Recognition of a PAAR domain-containing protein by a nanobody

The target is a PAAR domain-containing protein from Pseudomonadota: MATRYYITLGASTTAGGTVTSASSLLALDGVKVALEGDQVSCPVCGTTGIIGLDGPRLPARHDGRQYALDGDLCLCRCDPPPRLVAVQHLCGQ

The starting nanobody, numbered sequentially rather than by an antibody scheme, is: EVQLVESGGGLVQAGGSLRLSCAASGSTLENRLLRWYRQAPGKQRELVASIYRGDLTLYVDSVKGRFTISRDNAENTLYLQMNSLKPEDTAVYYCWDYGGYYSGETYWGQGTQVTVSS

Modelled complex:
């Protein structure tokens, strides 16, 4: 079973986008972990998307929102949505 | 196999309303990323509305306040309520389902025609 690593502020997407907000209280080396609904820029379609969840995860939540993991979605106008890419491989689920 | 079937299109006068339905089989629509697209004659297909999971919705500016996307999990059906219709809303409307984590595939319905007369 492969580990799904946490997505942190500044992580990229498969379309070259960037996670631009991170609303959790969890930090890894001083960089906050993002949640479902946090913002992601997308240079391909030119819109700001939000993080959508996709795939298996543990039920941990902050303010009712689950933690973003490697392979989750950038919900911008792209079809298909780009996937988030973790930039750290030490902590995950 | 995922199948999406749209219905509810038709001819309507400007200012009127229609509700489009997209019935799904082979896929459960609960907690999915779902969208409506439309394609007018001579134009490229464009996004109209998206719904994600806990009823997080996105609308393009031209339909905000007039269209409402929704999902009925018990009936496994996606809806688009279209109010205050204008002639520029005339198009074939398509539902779209994101295949998700394992497949990465997207699925399209065959479309339903909406025609708004002045």
């Amino acid at each position: 079973m492969a580990t799904r690593y946490y997505i942190t502020l500044g992580a990229s997407t498969t379309a070259g986008g960037t996670v631009t907000s991170a609303s959790s209280l969890l930090a890894l080396d001083g960089v906050k972990v993002a949640l479902e609904g946090d913002q992601v820029s997308c240079p391909v379609c030119g819109t700001t998307g939000i993080i959508g969840l996709d795939g298996p995860r543990l039920p941990a939540r902050h303010d009712g929102r689950q933690y973003a993991l490697d392979g989750d979605l950038c919900l911008c106008r792209c079809d298909p949505p780009p996937r988030l890419v973790a930039v750290q491989h030490l902590c995950g689920q | 196999e995922v199948q999406l079937v749209e219905s509810g299109g038709g001819l309507v006068q400007a200012g009127g309303s229609l509700r489009l339905s997209c019935a799904a089989s082979g896929s459960t629509l609960e907690n999915r990323l779902l969208r409506w697209y439309r394609q007018a004659p001579g134009k490229q297909r464009e996004l109209v509305a998206s719904i994600y999971r806990g009823d997080l919705t996105l609308y393009v500016d031209s339909v905000k306040g007039r269209f409402t996307i929704s999902r009925d999990n018990a009936e496994n059906t996606l809806y688009l309520q279209m109010n205050s219709l204008k002639p520029e809303d005339t198009a074939v409307y398509y539902c779209w389902d994101y295949g998700g984590y394992y497949s990465g595939e997207t699925y399209w319905g065959q479309g339903t025609q909406v025609t708004v007369s002045s």

Every structure and outcome here is a computed view of the interface, and none has been measured.

Round 1 introduces Y98F+G104D into the binder's CDR3, and owing to this pair the predicted complex strengthens greatly. Y98 lay against target L73 and hydrogen-bonded to target R83. F98 gives up that bond but touches target P81 as well as L73. Where glycine made no lasting contact, D104 forms a salt bridge with target R83 and rests on P80. Binder S103 also bonds to R83 through its backbone, and binder Y102 engages target R4. The pair seems to divide the work between a nonpolar ring and a carboxylate, and both replacements are carried forward.

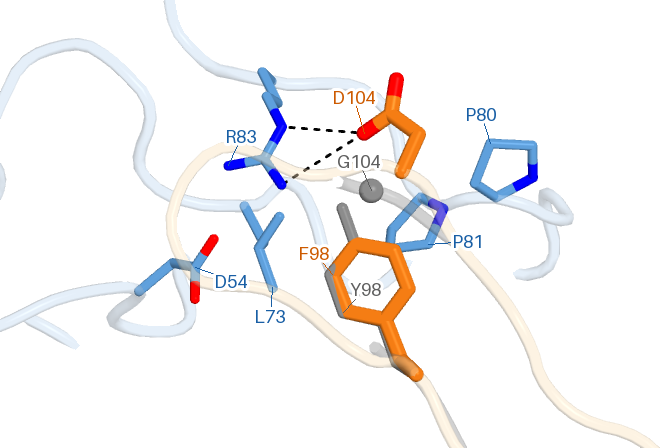
Y98F+G104D near target D54, L73, P80, P81 and R83, with old side chains gray, new ones orange and target residues blue. These views use one predicted model apiece and draw its polar contacts as dashes; a bond that most other predictions lack is treated as absent in the text.

Round 2 tries R53G+L56I in CDR2. This variant is expected to bind more tightly than the best design so far. Binder R53 formed a salt bridge with target E36 but also sat near the like charge of target R61. Glycine removes both interactions, and binder Y52 now lies against E36 and hydrogen-bonds to it. I56 touches target I50 just as leucine did. Relief of repulsion is a plausible cause, though neither replacement is tested alone. Both are kept.

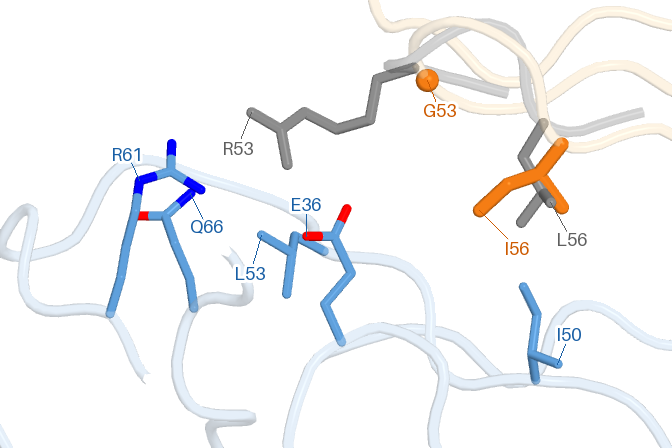
R53G+L56I with target E36, I50, L53, R61 and Q66.

Round 3 brings L58I+Y102D, and the prediction is that it binds the target worse. I58 gains a contact with target I50 that leucine lacked. D102, however, only grazes target R83, whereas the tyrosine lay against target R4, hydrogen-bonded to it and made a backbone bond to target D54. These losses probably outweigh the added nonpolar contact, and the pair is dropped.

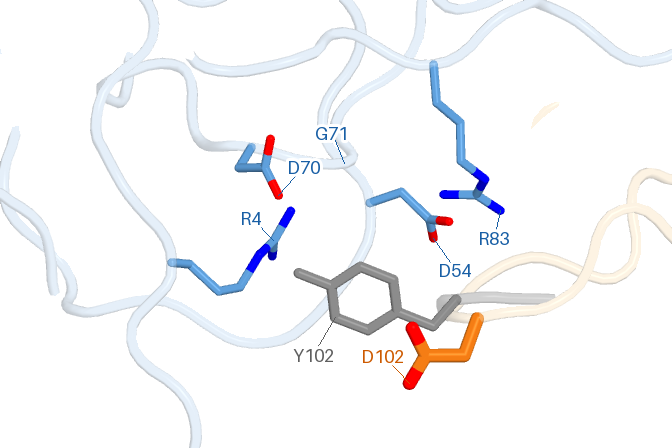
Y102D with target R4, D54, D70, G71 and R83.

In round 4, the G100Y+Y102W variant is computed to bind far less tightly than the best design so far. It cannot be placed reliably on the target, so its contacts are unknown. Binder G100 had brushed target D54 and R83, while Y102 engaged target R4 and D54. The extra bulk may crowd this stretch of CDR3, or the loop may need the flexibility of glycine.

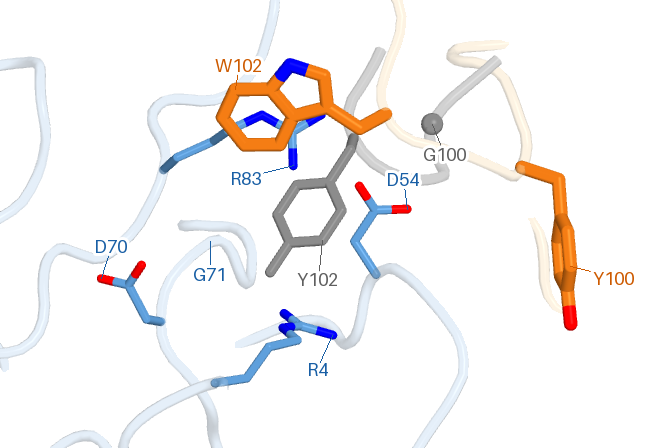
G100Y+Y102W laid onto the earlier design's pose, near target R4, D54 and R83.

Round 5 modifies the binder through R35Y, and its predicted affinity falls sharply. R35, in CDR1, hydrogen-bonds to the backbone of target C76 and C78, while the tyrosine variant has no dependable bound arrangement. Arginine's spread of hydrogen-bond donors suits the exposed carbonyls of a loop, and a rigid ring with one hydroxyl is unlikely to reproduce it.

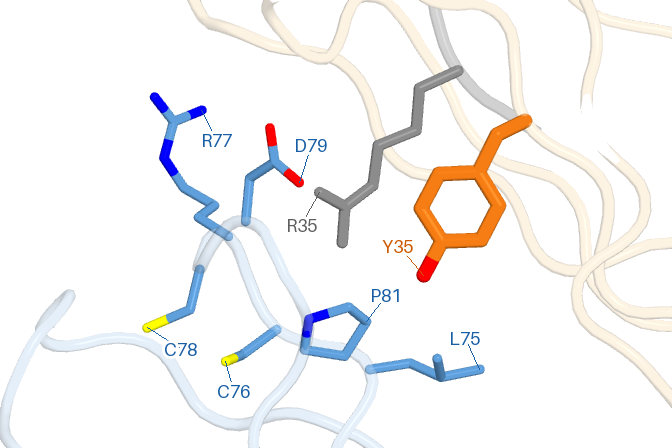
R35Y beside target L75, C76, R77, C78, D79 and P81.

The F98W+D104F variant of round 6 shows much poorer modelled binding. Its position on the target is uncertain. Previously, binder F98 fitted against target L73, P80 and P81, and binder D104 paired with target R83. Phenylalanine cannot form that salt bridge, and tryptophan may be too large for the nonpolar patch, but the effects cannot be separated here.

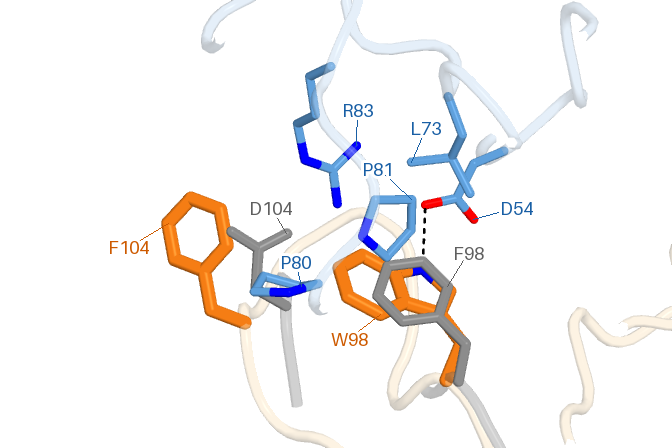
F98W+D104F with target D54, L73, P80, P81 and R83.

Round 7 makes the single replacement F98L, owing to which the predicted complex weakens greatly. Leucine still reaches target L73 but loses P80 and P81, and binder Y101 trades its backbone bond to target D54 for simple contact. Aromatic faces pack well against proline rings, so this position appears to need the breadth of a ring as well as hydrophobicity.

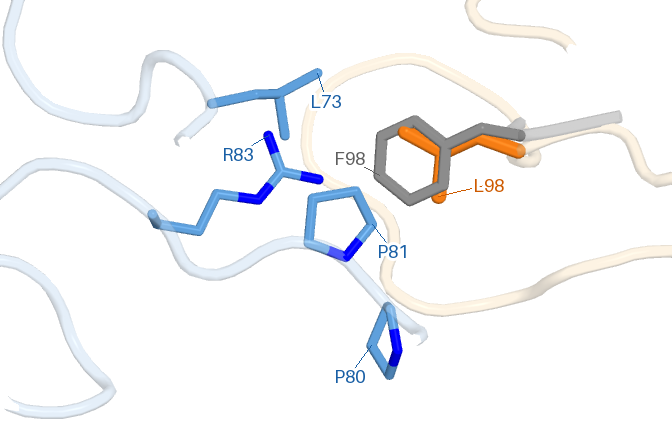
F98L with target L73, P80, P81 and R83.

Round 8 restores a starting residue with D104G. Taken alone, this variant is expected to bind far less tightly than the best design so far. The salt bridge to target R83 and the contact with target P80 disappear. Binder S103 also loses its backbone bond to R83, and binder W96 lets go of target D79. This isolates the aspartate's contribution and suggests that it steadies the surrounding loop besides pairing charges.

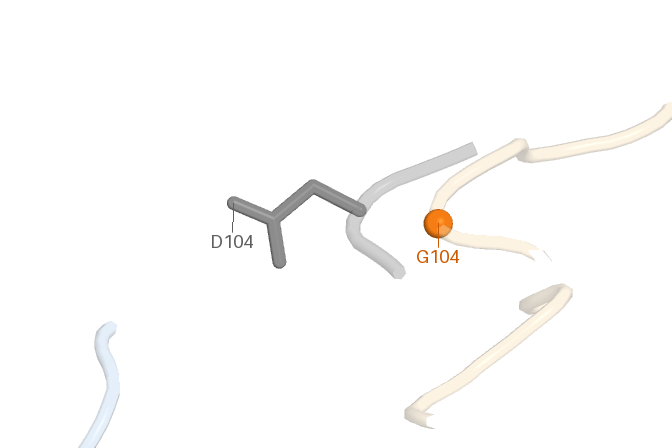
D104G, with the old binder laid onto the new pose and no target residue close enough to draw.

For L29I+F98L in round 9, the prediction is worse binding. Binder position 29 makes no lasting target contact with either side chain. L98 again holds target L73 without the prolines, and binder Y101 again loses its backbone bond to target D54. The decline is smaller than with F98L alone, a difference the contacts do not explain.

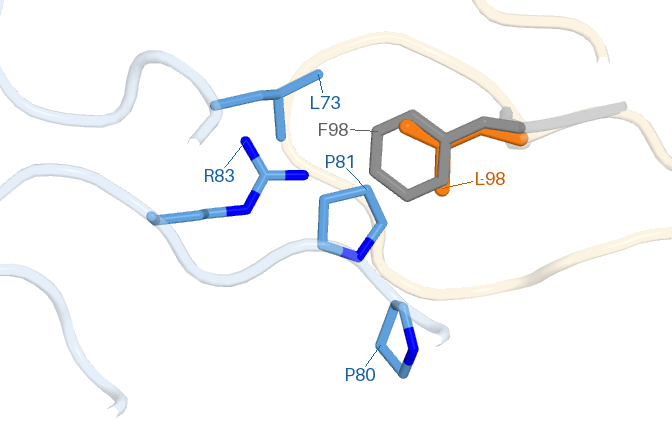
F98L beside target L73, P80, P81 and R83.

In round 10, the L33W+D104W variant is computed to bind much less tightly than the best design so far. No trustworthy placement emerges. Binder L33 had nestled against target L75 and P81, where an indole may not fit, and W104 cannot supply the negative charge that faced target R83. Since removing the aspartate is already costly, the result says little about position 33 itself.

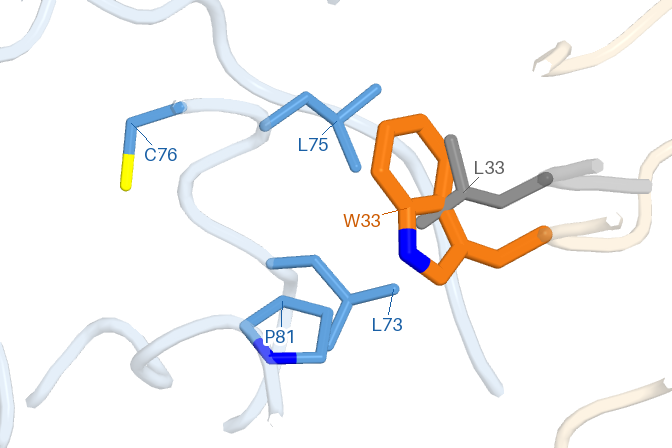
L33W with target L73, L75, C76 and P81.

Round 11 alters the binder through Y101R, and its predicted affinity falls. Arginine keeps the backbone bond to target D54 and the contact with P56, but no longer covers target G55. Neighbouring binder Y102 loses its packing against target R4 and its own backbone bond to D54. A flat ring probably lies better over this glycine-proline stretch and helps to position the next residue.

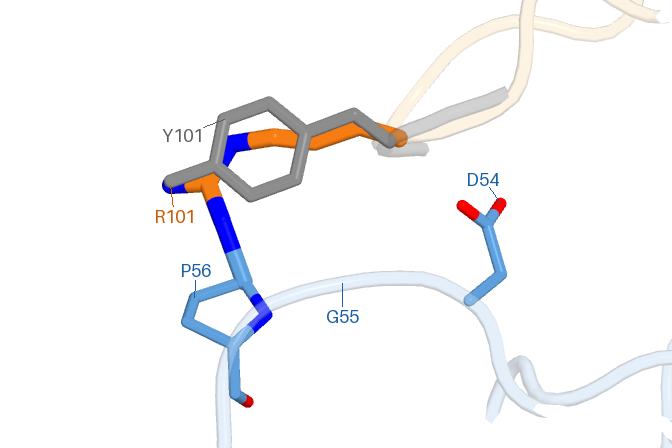
Y101R with target D54, G55 and P56.

The W96M+G100R variant of round 12 shows far poorer modelled binding. Binder W96 lay against target D79 and hydrogen-bonded to it, whereas methionine lacks the indole NH and makes no persistent contact. R100 merely skims target D54. Binder Y37 takes up D79, but binder S103 loses its bond to target R83 and binder D104 leaves target P80. Either replacement could be unsettling CDR3.

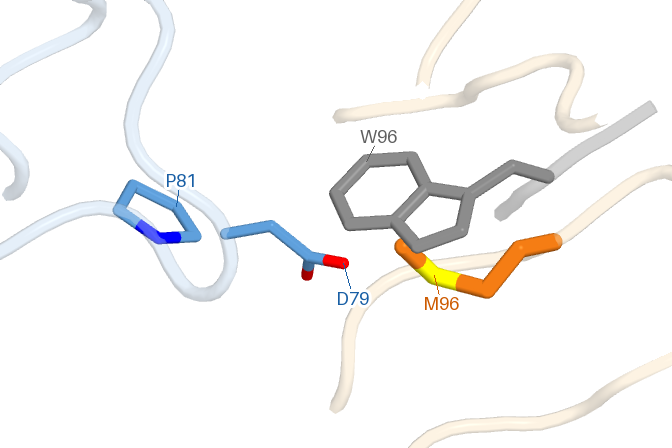
W96M with target D79 and P81.

Round 13 combines L33M+R35Y, and owing to these replacements the predicted complex weakens severely. The earlier contacts, binder L33 with target L75 and P81 and binder R35 with the backbone of target C76 and C78, cannot be traced because the variant's placement is unreliable. R35Y alone does comparable harm, so all that can be said of methionine is that it brings no rescue.

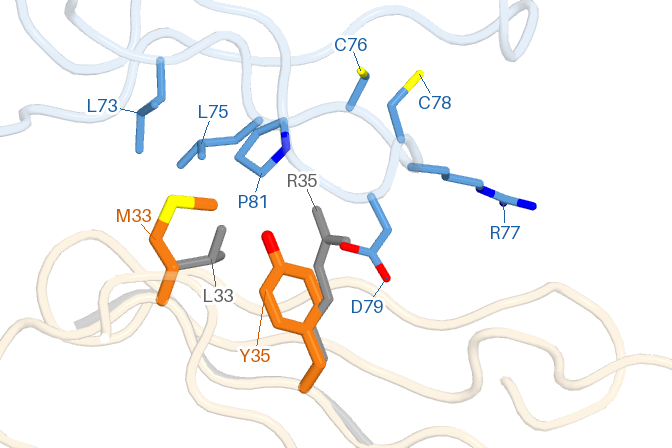
L33M+R35Y laid onto the earlier design's pose, near target L75, C76, C78 and P81.

With F98D+Y101F in round 14, the binder is predicted to bind far worse. No convincing bound structure is found. Aspartate puts a small charged group where binder F98 met the nonpolar target residues L73, P80 and P81. That seems the likelier cause, since F101 retains a ring that could cover target G55 and P56, but neither replacement is isolated.

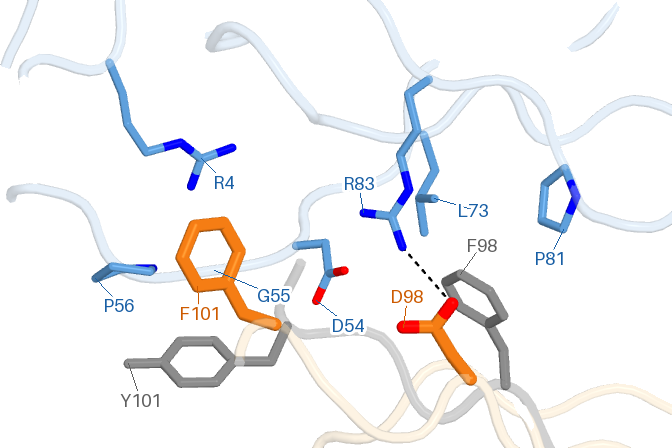
F98D+Y101F with target D54, G55, P56, L73 and P81.

Round 15 tests Y52V in CDR2. On its own, this replacement is expected to leave binding far weaker than in the best design so far. The tyrosine spanned target E36, G52 and L75, hydrogen-bonding to E36 and to the backbone of target L53. Valine retains only L75, and binder Y102 and S103 lose backbone bonds to the target too. The site appears to reward a long side chain with a nonpolar face and a polar tip.

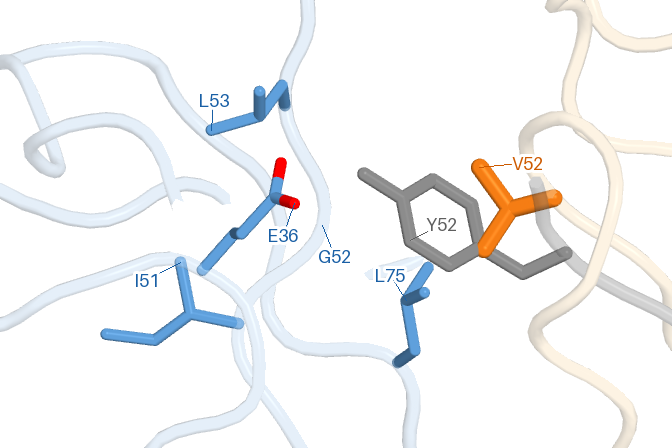
Y52V with target E36, I51, G52, L53 and L75.

In round 16, the L58R variant is computed to bind more tightly than the best design so far. Leucine had no lasting target contact, while arginine hydrogen-bonds to the backbone of target T48 and L75. Binder Y102 stops lying against target R4, but the new bonds apparently more than compensate. As at binder position 35, a long hydrogen-bond donor seems well suited to accessible backbone. L58R is carried forward.

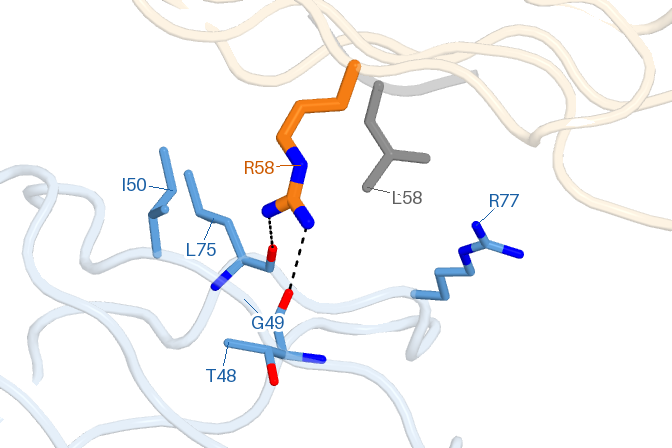
L58R with target T48, G49, I50, L75 and R77.

Round 17 changes the binder through R35L+R58S, and its predicted affinity drops steeply. Both arginines bonded to the target's backbone, R35 at C76 and C78 and R58 at T48 and L75. The variant cannot be positioned with confidence. Leucine has no side-chain donor and serine is probably too short, so both attachments are likely forfeited.

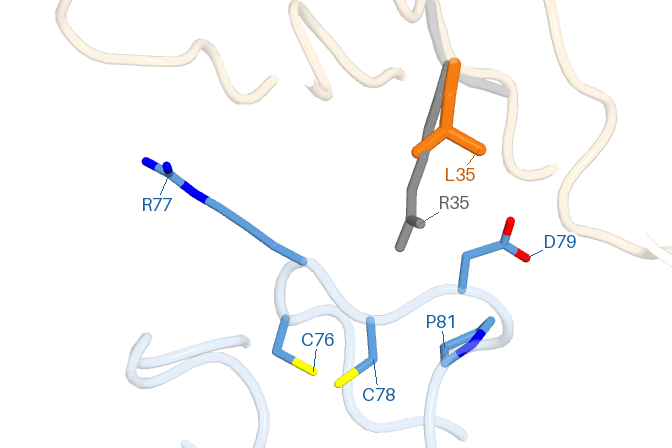
R35L laid onto the earlier design's pose, near target C76, R77, C78, D79 and P81.

The Y52F+W96Y variant of round 18 shows poorer modelled binding. F52 stays against target G52 and L75 and adds L73, but without the hydroxyl it loses the bonds to target E36 and the L53 backbone. Y96 preserves the hydrogen bond and packing with target D79 but misses target P81, which tryptophan reaches in the best design so far. Keeping aromatic rings may limit the damage, though each replacement's share is unknown.

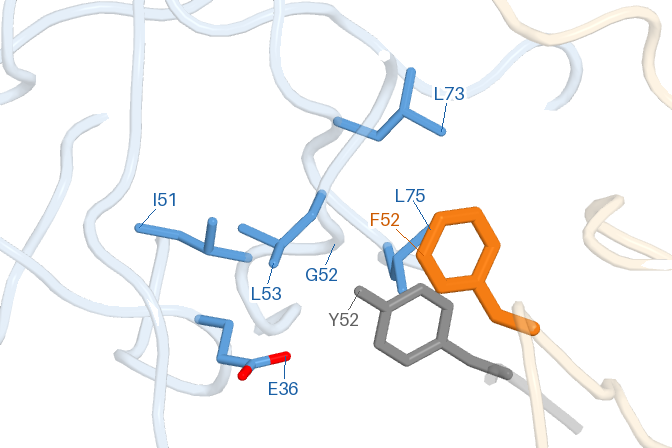
Y52F with target E36, G52, L53, L73 and L75.

Round 19 introduces R58I+E105K, and owing to this pair the predicted complex weakens greatly. Isoleucine only brushes target L75, where arginine bonded to the backbone of target T48 and L75. Binder position 105 has no lasting target contact before or after, yet binder Y102 loses its hold on target D54 and G55. The loss exceeds the gain from L58R, so the charge reversal may contribute indirectly.

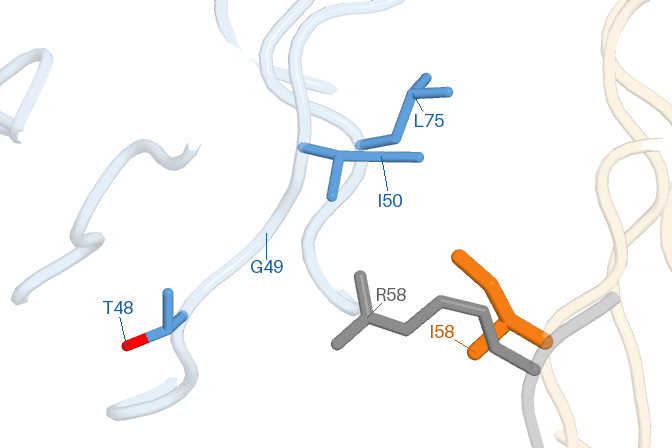
R58I with target T48, G49, I50 and L75.

The best design overall is that of round 16, which carries R53G+L56I+L58R+Y98F+G104D and is predicted to bind far better than the starting nanobody, with a confidently modelled interface.

Its sequence is: EVQLVESGGGLVQAGGSLRLSCAASGSTLENRLLRWYRQAPGKQRELVASIYGGDITRYVDSVKGRFTISRDNAENTLYLQMNSLKPEDTAVYYCWDFGGYYSDETYWGQGTQVTVSS

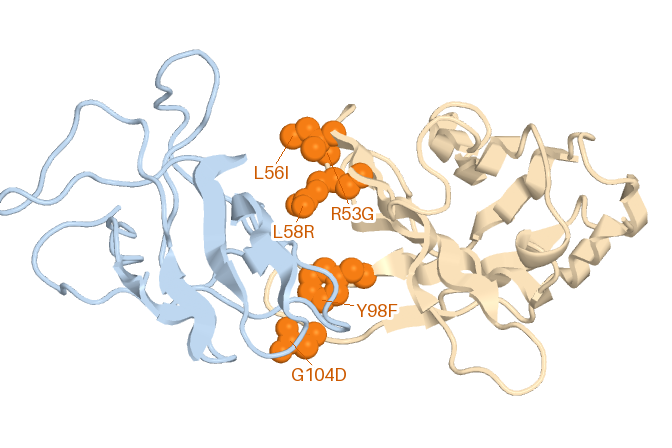
The whole final complex, with the target pale blue, the binder pale orange and side chains that differ from the start as orange spheres.

The predictions favor a binder that combines hydrogen bonds to this target's backbone with well-fitted rings and a well-placed negative charge. Arginines at binder positions 35 and 58 serve the backbone around target C76 and C78 and at T48 and L75. Tyrosine at 52 covers target G52 and L75 while bonding to E36 and L53. In CDR3, phenylalanine at 98 suits target L73, P80 and P81, aspartate at 104 pairs with target R83, and tyrosine at 101 lies over target G55 and P56. Binder L33, W96 and Y102 also appear worth keeping, though they are replaced only in pairs, and framework L47 and V60, which rest on target R77, are untested.

The predictions disfavor exchanging the rings at binder positions 52, 98 and 101 for non-aromatic side chains, removing the charge at 104, or giving up either backbone-binding arginine. With less certainty, they also argue against a positive charge at binder position 53, near target R61, and against added bulk at binder positions 33, 98, 100 and 102.